The target is peroxiredoxin.

Target sequence: MVSNGDTAPTFSATVGTSDHEPFELDEHLGDGPVVLAFFPGAFTPPCTNEMVALQDHREEFQDAGATLLGVSADSAFSLGAFREEYDIEFDLVSDMSREAIQAYDLEIDIEELGLYGIANRAVYVLDEDGTVVYDWVADDPTNEPEYDAVLESVES

Starting minibinder sequence: GEEVSEEDLEEVEEEKEKLFEFIDKLREFGEENLKNEKVREKFLRFLEKMEKEIEEMAAQLGEKYSAEQVLLNFPQFRAEALSYLIYALEKDQ

This is the structural model for those sequences.
């Protein structure tokens, strides 16, 4: 639904820390590109692999002036713990209301696990004006994005 | 806030009780089966804080969250607790 060239939907959520600070996407626009990495669930191997891979590239994203944000339906507490256990230095965003997940049309269900309305795996890169300049949505939520392609999109 | 029916309140309470019973079972399992003291303490603290998160969400029923949203997220908390236990068992080496 949301694709390259669109104005990115804005949303409110919670920063993934024990303090439950409010998160507003609009407050992160205007100081370089923003990478939104949506993922199904913390502490699962595909999601751990993706967040660690983004962390491994963090200096390259920082050099390009980009802000990295991971987004999932996990509780803010759980995301805080996930961030600490895997030494993730960028912010993770808790979308328990599903506002962001729904706005980006990323809802999936894993009925076998009783999980509903969780995020499909996707990556969006937003420019300073909030325009989408890169989009990738997984055909299968276990697929990982092409990290070099994401990096190229923030460096251009 | 949002108007919440008596039926919704009963369902939320019922499902919250089931979730806490599940967490109690995980706590007992962790106390008996996690051998590394530091790993065990982190696991038990994770569950304690999760119980606070669940109560805080339930307390916002009719305010920040509808009954549907609260009920949607109880299985989410269950999955988070299980995922952390699996992680803790791996670290318990």
């Amino acid at each position: 639904m949301v694709s390259n060239g669109d104005t990115a939907p804005t949303f409110s959520a919670t920063v993934g820390t024990s303090d439950h600070e409010p998160f507003e996407l609009d407050e992160h626009l205007g100081d370089g590109p923003v990478v939104l990495a949506f993922f199904p669930g913390a502490f699962t191997p595909p999601c751990t692999n993706e967040m660690v891979a983004l962390q491994d590239h963090r200096e390259e994203f920082q050099d390009a002036g980009a802000t990295l944000l991971g987004v999932s339906a996990d509780s803010a507490f759980s995301l805080g713990a996930f961030r600490e256990e895997y030494d993730i230095e960028f912010d993770l965003v808790s979308d328990m209301s599903r506002e962001a997940i729904q706005a980006y049309d990323l809802e999936i269900d894993i009925e076998e696990l009783g999980l509903y309305g969780i995020a499909n795996r996707a990556v969006y890169v937003l420019d300073e004006d909030g325009t989408v300049v890169y989009d990738w949505v997984a055909d299968d939520p276990t697929n990982e994005p092409e990290y070099d392609a994401v990096l190229e999109s923030v460096e251009s | 806030g949002e108007e919440v029916s008596e039926e919704d309140l009963e369902e939320v309470e019922e499902e919250k009780e089931k979730l806490f019973e599940f967490i109690d079972k995980l706590r007992e399992f962790g106390e008996e089966n996690l051998k590394n003291e530091k790993v065990r303490e982190k696991f038990l603290r994770f569950l304690e804080k999760m119980e606070k998160e669940i109560e805080e969400m339930a307390a916002q029923l009719g305010e920040k969250y509808s009954a549907e949203q609260v009920l949607l997220n109880f299985p989410q908390f269950r999955a988070e607790a299980l995922s952390y236990l699996i992680y803790a068992l791996e670290k318990d080496q």

Every structure and outcome below is computed, not measured in an assay.

The p.Leu72Tyr/p.Gln76Arg mutant is predicted to bind far worse than the baseline, the best design so far. In binder helix 3, Tyr72 keeps leucine's contact with target Arg98 but trades packing on Tyr116 for a hydrogen bond to Glu107. Arg76 turns a hydrogen bond with target Asp74 into a salt bridge and reaches the Pro40 backbone. The larger side chains may fit poorly despite these polar gains, though their effects are not separated.

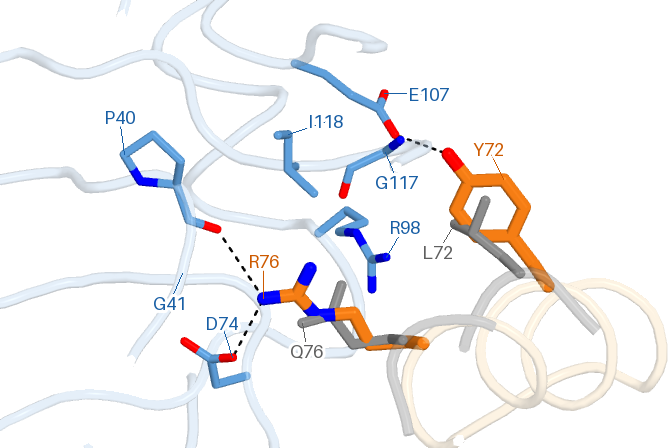
Binder edits p.Leu72Tyr/p.Gln76Arg near target Pro40, Asp74, Arg98 and Glu107, with old side chains gray, new ones orange and target residues blue. Here and below, any dashes link polar atoms that lie close in one sampled model; the discussion ignores those that don't recur across predictions.

Predicted binding after p.Glu53Arg is worse than the baseline's. This helix 2 position still rests against target His20 and Phe77, but its hydrogen bond to His20 disappears. The histidine probably suits a carboxylate acceptor better than a positively charged donor.

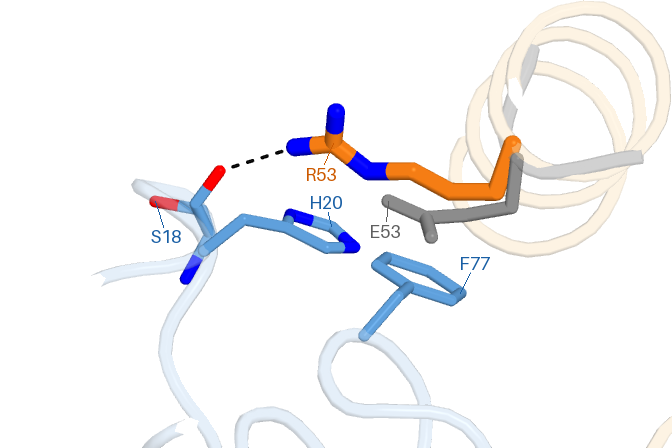
Binder edit p.Glu53Arg with target His20 and Phe77.

Once p.Tyr84Ile/p.Tyr87Arg is introduced, the modelled interaction weakens. Both helix 3 positions still touch target Phe43. Arg87 forms a salt bridge with target Glu85 in place of a hydrogen bond, but loses Tyr86. Removing two rings from beside Phe43 may cost more than the charge pair returns.

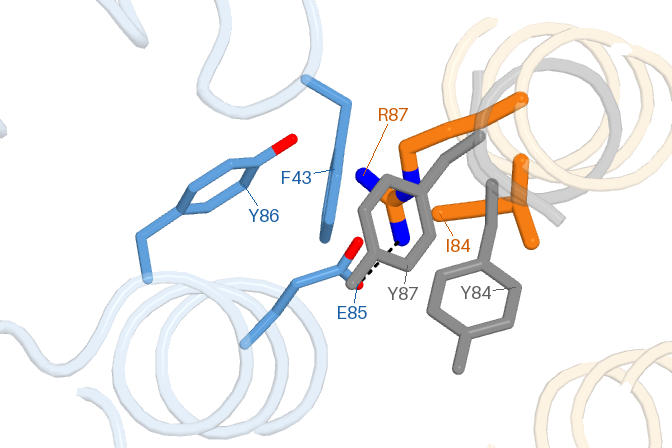
Binder edits p.Tyr84Ile/p.Tyr87Arg with target Phe43, Glu85 and Tyr86.

With p.Glu56Gln/p.Ala79Ser, predicted affinity is neither raised nor lowered. Binder Glu56 only grazes target His20, and glutamine finds no lasting partner. Ser79, similar in size to alanine, keeps the contact with target Leu115. The baseline is unchanged.

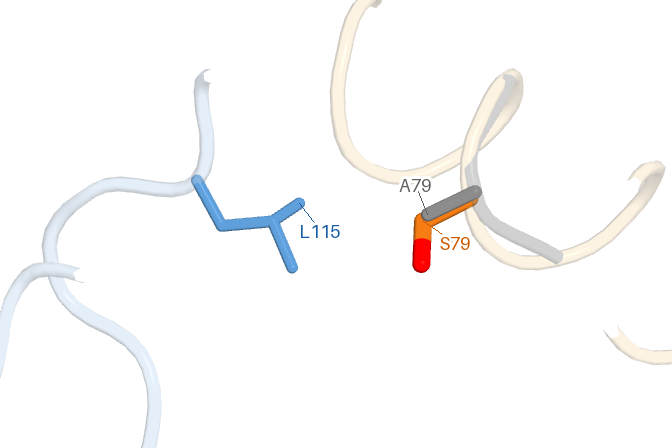
Binder edit p.Ala79Ser with target Leu115.

The p.Met50Ala mutant is expected to bind more tightly and becomes the baseline. In helix 2, methionine scarcely reaches target Phe77, whereas alanine sits against it. The binder's own Phe77 also gains contact with that ring, although binder Glu80 loses a hydrogen bond to target Ser78. The smaller side chain plausibly lets the target ring settle closer.

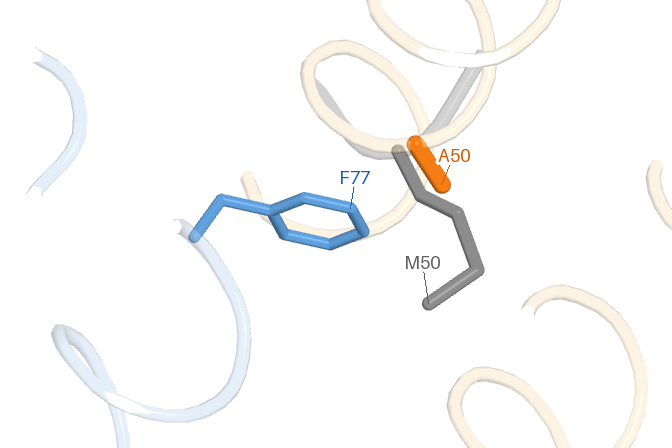
Binder edit p.Met50Ala with target Phe77.

Upon p.Glu56Asp, the complex is predicted to form about as readily as before. The shorter acid loses the faint contact with target His20, again suggesting that binder position 56 contributes little. The edit is not kept.

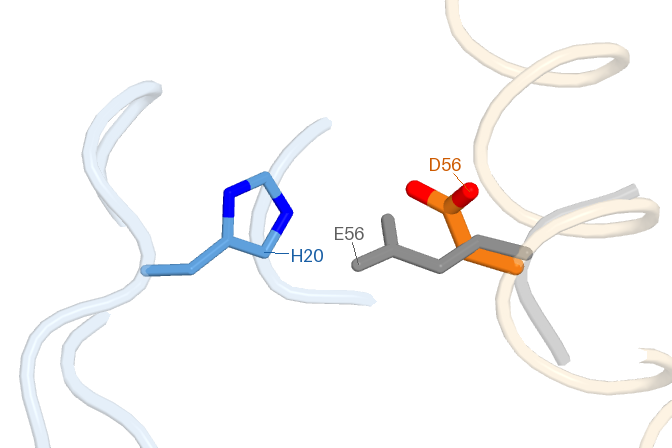
Binder edit p.Glu56Asp with target His20.

According to the prediction, p.Lys49Leu/p.Pro75Gln binds better than the baseline, and both edits are carried forward. Leu49 offers target Phe77 a wholly nonpolar contact in place of lysine's. Gln75 touches target Gly114 less than proline does, but removing a proline may make helix 3 more regular. Binder Tyr65 and Gln69 also gain contacts with target Ser97. Neither edit can be credited alone.

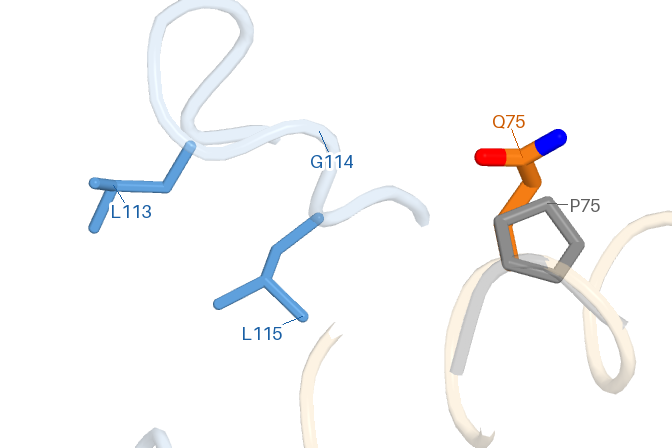
Binder edit p.Pro75Gln with target Leu113, Gly114 and Leu115.

Computed binding after p.Glu80Met is worse than that of the baseline. Binder Glu80, in helix 3, hydrogen-bonds to both the side chain and backbone of target Ser75. Methionine gives up these bonds and lies against target Ala42, Phe43 and Ser78. The bonds appear to outweigh both the new packing and any repulsion between Glu80 and nearby target Asp74.

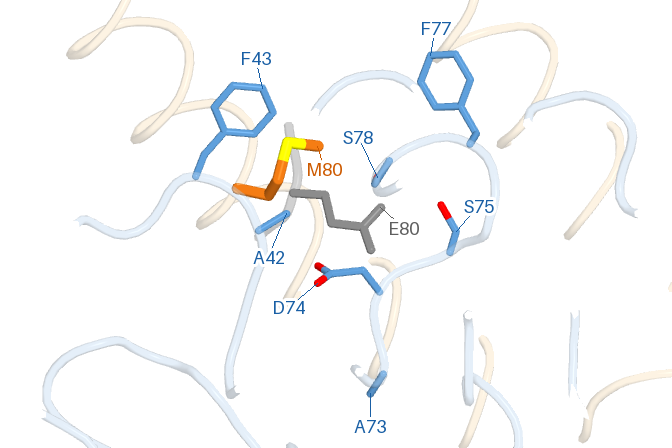
Binder edit p.Glu80Met with target Ala42, Phe43, Asp74, Ser75 and Ser78.

With p.Phe46Leu/p.Ala79Leu in place, the predicted interaction weakens sharply. Binder Phe46 spans Phe77, Ser78 and Ala81 on a target helix, whereas leucine only brushes Ala81. Leu79 adds bulk at target Leu115 without gaining a partner, and binder Ala50 loses target Phe77. Lost aromatic coverage is a likely cause, although crowding at position 79 may contribute.

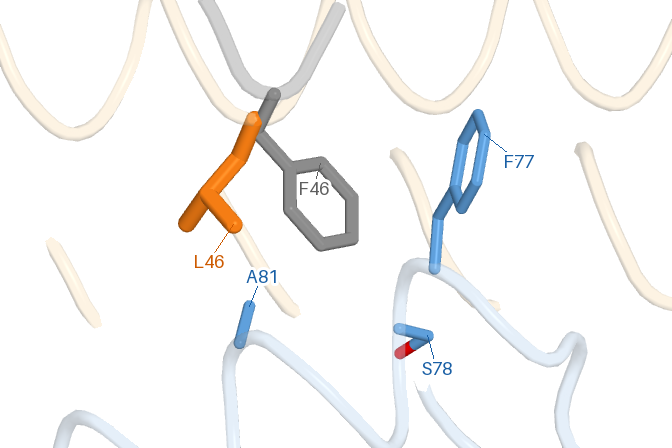
Binder edit p.Phe46Leu with target Phe77, Ser78 and Ala81.

For p.Met57Ile/p.Leu72Glu, computed affinity is greatly lowered. Binder Ile57 preserves the contact with target Met96. Glu72 keeps target Tyr116 but loses Arg98 and brings a negative charge close to Glu107. Repulsion could explain the drop, though a cost from the branched isoleucine cannot be excluded.

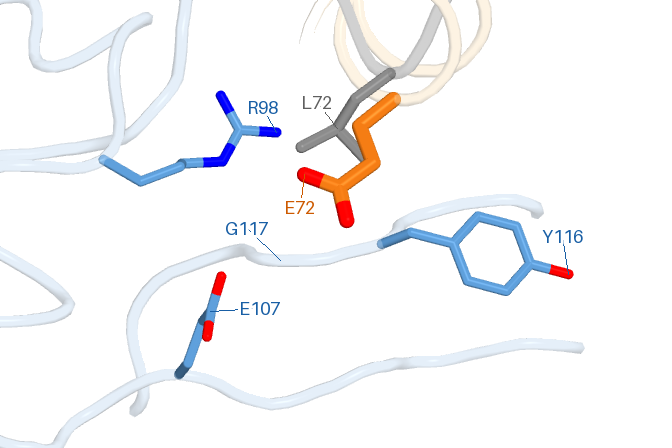
Binder edit p.Leu72Glu with target Arg98, Glu107 and Tyr116.

The p.Phe46Ser/p.Glu80Asn mutant is expected to bind far more loosely than the baseline. Ser46 retains only target Phe77 among phenylalanine's partners. Asn80 hydrogen-bonds to target Asp74, Ser78 and the Ser75 backbone, but misses the Ser75 side chain. Binder Ala50 and Ala79 also lose packing. Either edit could be responsible, and the new polar contacts evidently do not compensate.

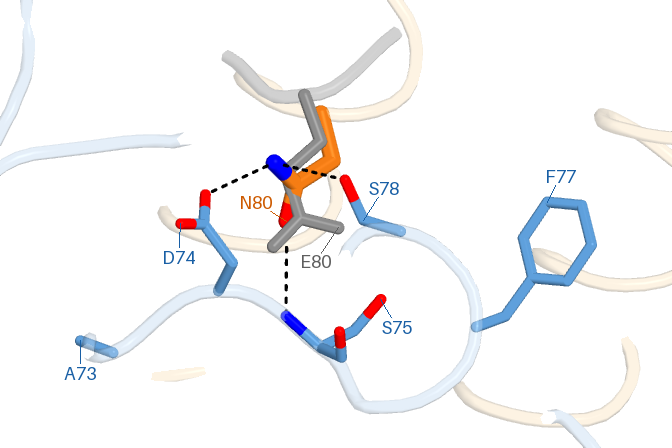
Binder edit p.Glu80Asn with target Asp74, Ser75 and Ser78.

Upon p.Glu53Pro/p.Gln76Ile, the complex is predicted to form far less readily. The mutant cannot be placed reliably on the target, so its contacts are unknown. Neither new side chain could reproduce the hydrogen bonds from binder Glu53 to target His20 and binder Gln76 to target Asp74. Proline may also distort helix 2.

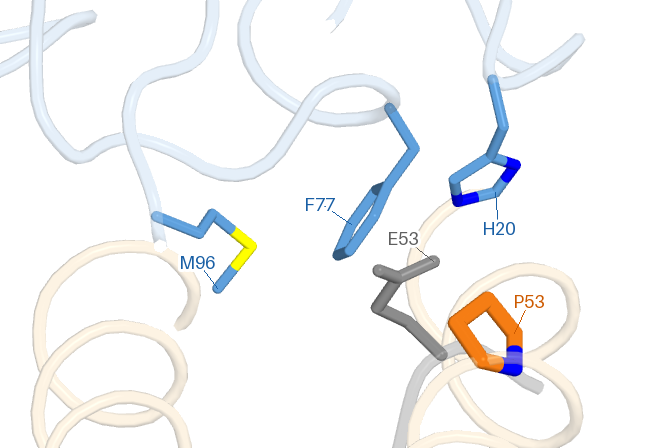
Binder edit p.Glu53Pro, laid onto the baseline's pose, with target His20, Phe77 and Met96.

The p.Ser83Ile/p.Tyr87His mutant is predicted to bind better and replaces the baseline. In helix 3, Ser83 hardly meets target Ala42 and Phe43, whereas isoleucine contacts Phe43, Thr44 and Leu115. His87 keeps a ring against target Phe43 and Glu85, while losing Tyr86 and the hydrogen bond to Glu85. Binder Lys91 gains a salt bridge with that glutamate, and binder Gln69 and Gln76 lose hydrogen bonds. Filling a largely nonpolar gap plausibly helps, but the edits are not tested separately.

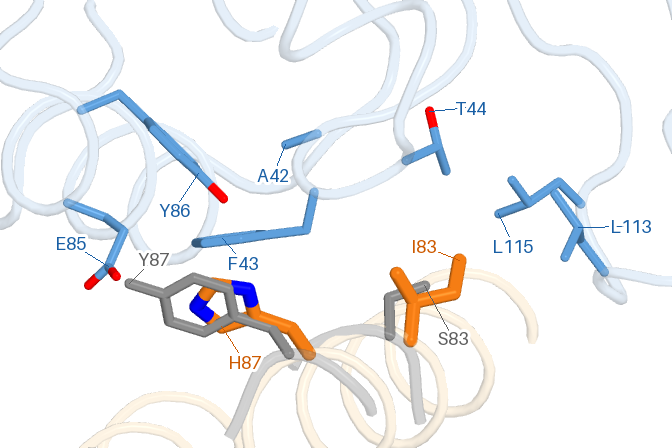
Binder edits p.Ser83Ile/p.Tyr87His with target Phe43, Thr44, Glu85, Tyr86 and Leu115.

Modelled binding after p.Lys42Glu/p.Leu49Thr is on par with the baseline, which is retained. Thr49 still contacts target Phe77, while Glu42 replaces a salt bridge to target Glu85 with a like-charge approach. The contacts do not explain this tolerance, though they suggest that the Lys42 bridge is dispensable.

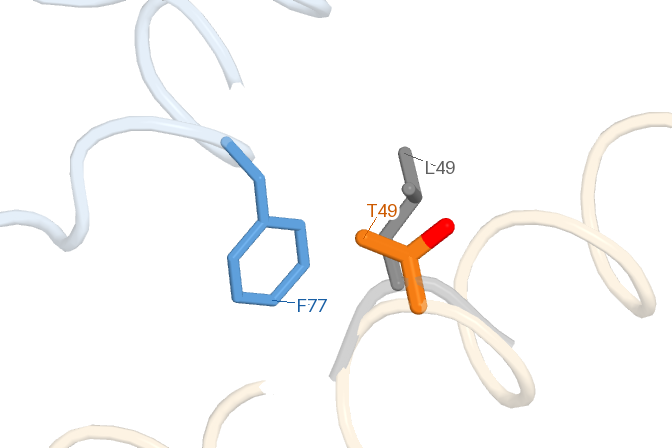
Binder edit p.Leu49Thr with target Phe77.

Once p.Lys64Arg is introduced, the predicted interaction is essentially unaltered, and the edit is not adopted. This binder loop residue skims target Thr14 as lysine and makes no steady contact as arginine, consistent with a peripheral position.

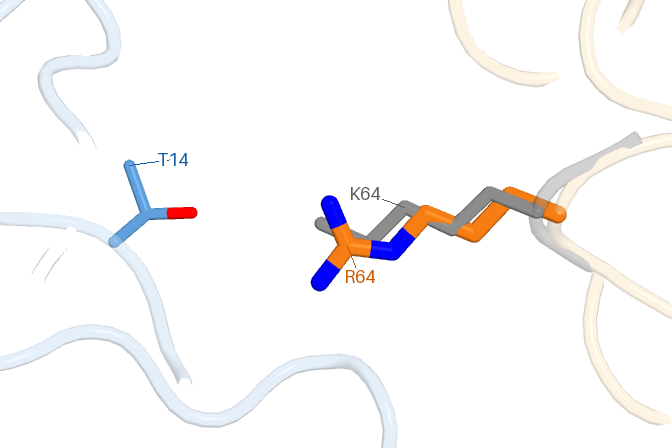
Binder edit p.Lys64Arg with target Thr14.

With p.Ala79Met/p.His87Ile, predicted affinity is lowered. Binder Ala79 fits against target Gly114 and Leu115, but the longer methionine only grazes Leu113 and Leu115. Ile87 keeps target Phe43 and loses Glu85, while binder Ile83 loses target Thr44 and Leu115. Bulk at position 79 may disturb this neighbouring packing, although losing the histidine could also matter.

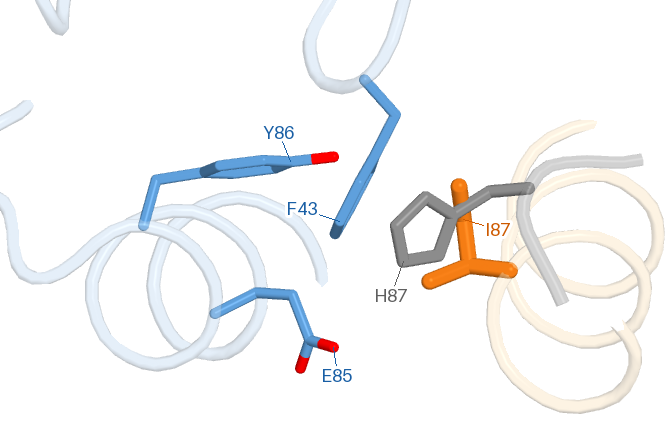
Binder edit p.His87Ile with target Phe43, Glu85 and Tyr86.

The p.Phe77Leu/p.Glu80Ala mutant is expected to bind more loosely than the baseline. Binder Leu77 still meets target Phe77 but no longer reaches Ser75 or Met96. Ala80 cannot make glutamate's hydrogen bonds to target Ser75 and just brushes Ser78. Both edits strip contacts from the same target loop, and their shares of the loss are unresolved.

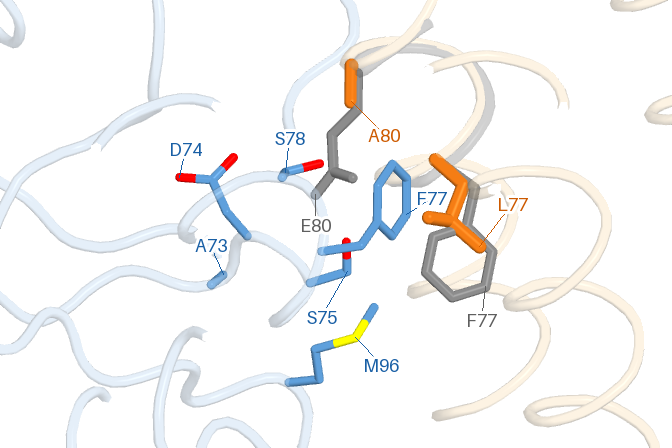
Binder edits p.Phe77Leu/p.Glu80Ala with target Ser75, Phe77, Ser78 and Met96.

The best design overall carries p.Lys49Leu/p.Met50Ala/p.Pro75Gln/p.Ser83Ile/p.Tyr87His. It is predicted to bind far better than the starting design, with a confidently modelled interface.

Final sequence: GEEVSEEDLEEVEEEKEKLFEFIDKLREFGEENLKNEKVREKFLRFLELAEKEIEEMAAQLGEKYSAEQVLLNFQQFRAEALIYLIHALEKDQ

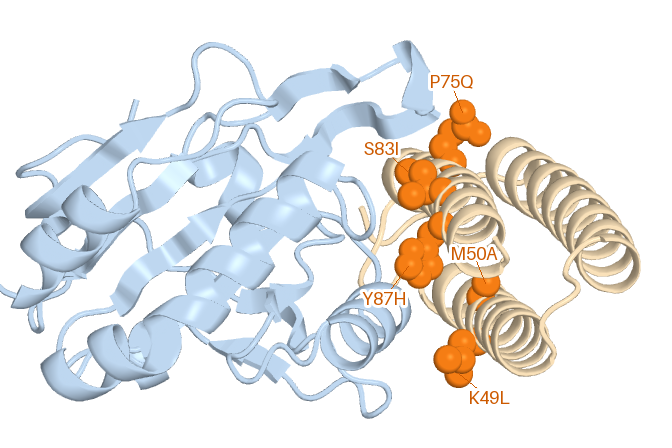
The final complex, with the target pale blue, the binder pale orange and side chains that differ from the start as orange spheres.

The predictions favor close, mostly nonpolar packing around two target rings. At target Phe77, they favor binder phenylalanines at positions 46 and 77, a small alanine at 50, and leucine at 49, where threonine is also tolerated. Around target Phe43 and Leu115, they favor isoleucine at binder position 83, rings at 84 and 87, and a small residue at 79. Binder Leu72 against target Arg98 and Tyr116, and binder Met57 against target Met96, complete the packing.

The favored polar anchors are binder Glu53, bonded to target His20, and binder Glu80, bonded to target Ser75. Binder Asn73 also bonds to target Arg98 and the Met96 backbone, but is untested. Binder positions 42, 56 and 64 appear permissive.

The predictions argue against replacing either anchoring glutamate, shrinking the binder phenylalanines, enlarging position 79, placing an acid near target Glu107, or exchanging Gln76 for arginine or isoleucine. They also suggest that an added salt bridge is no substitute for fit. Only the preferences at binder positions 50, 53 and 80 rest on single edits that change the outcome; the others are inferred from paired edits and are less certain.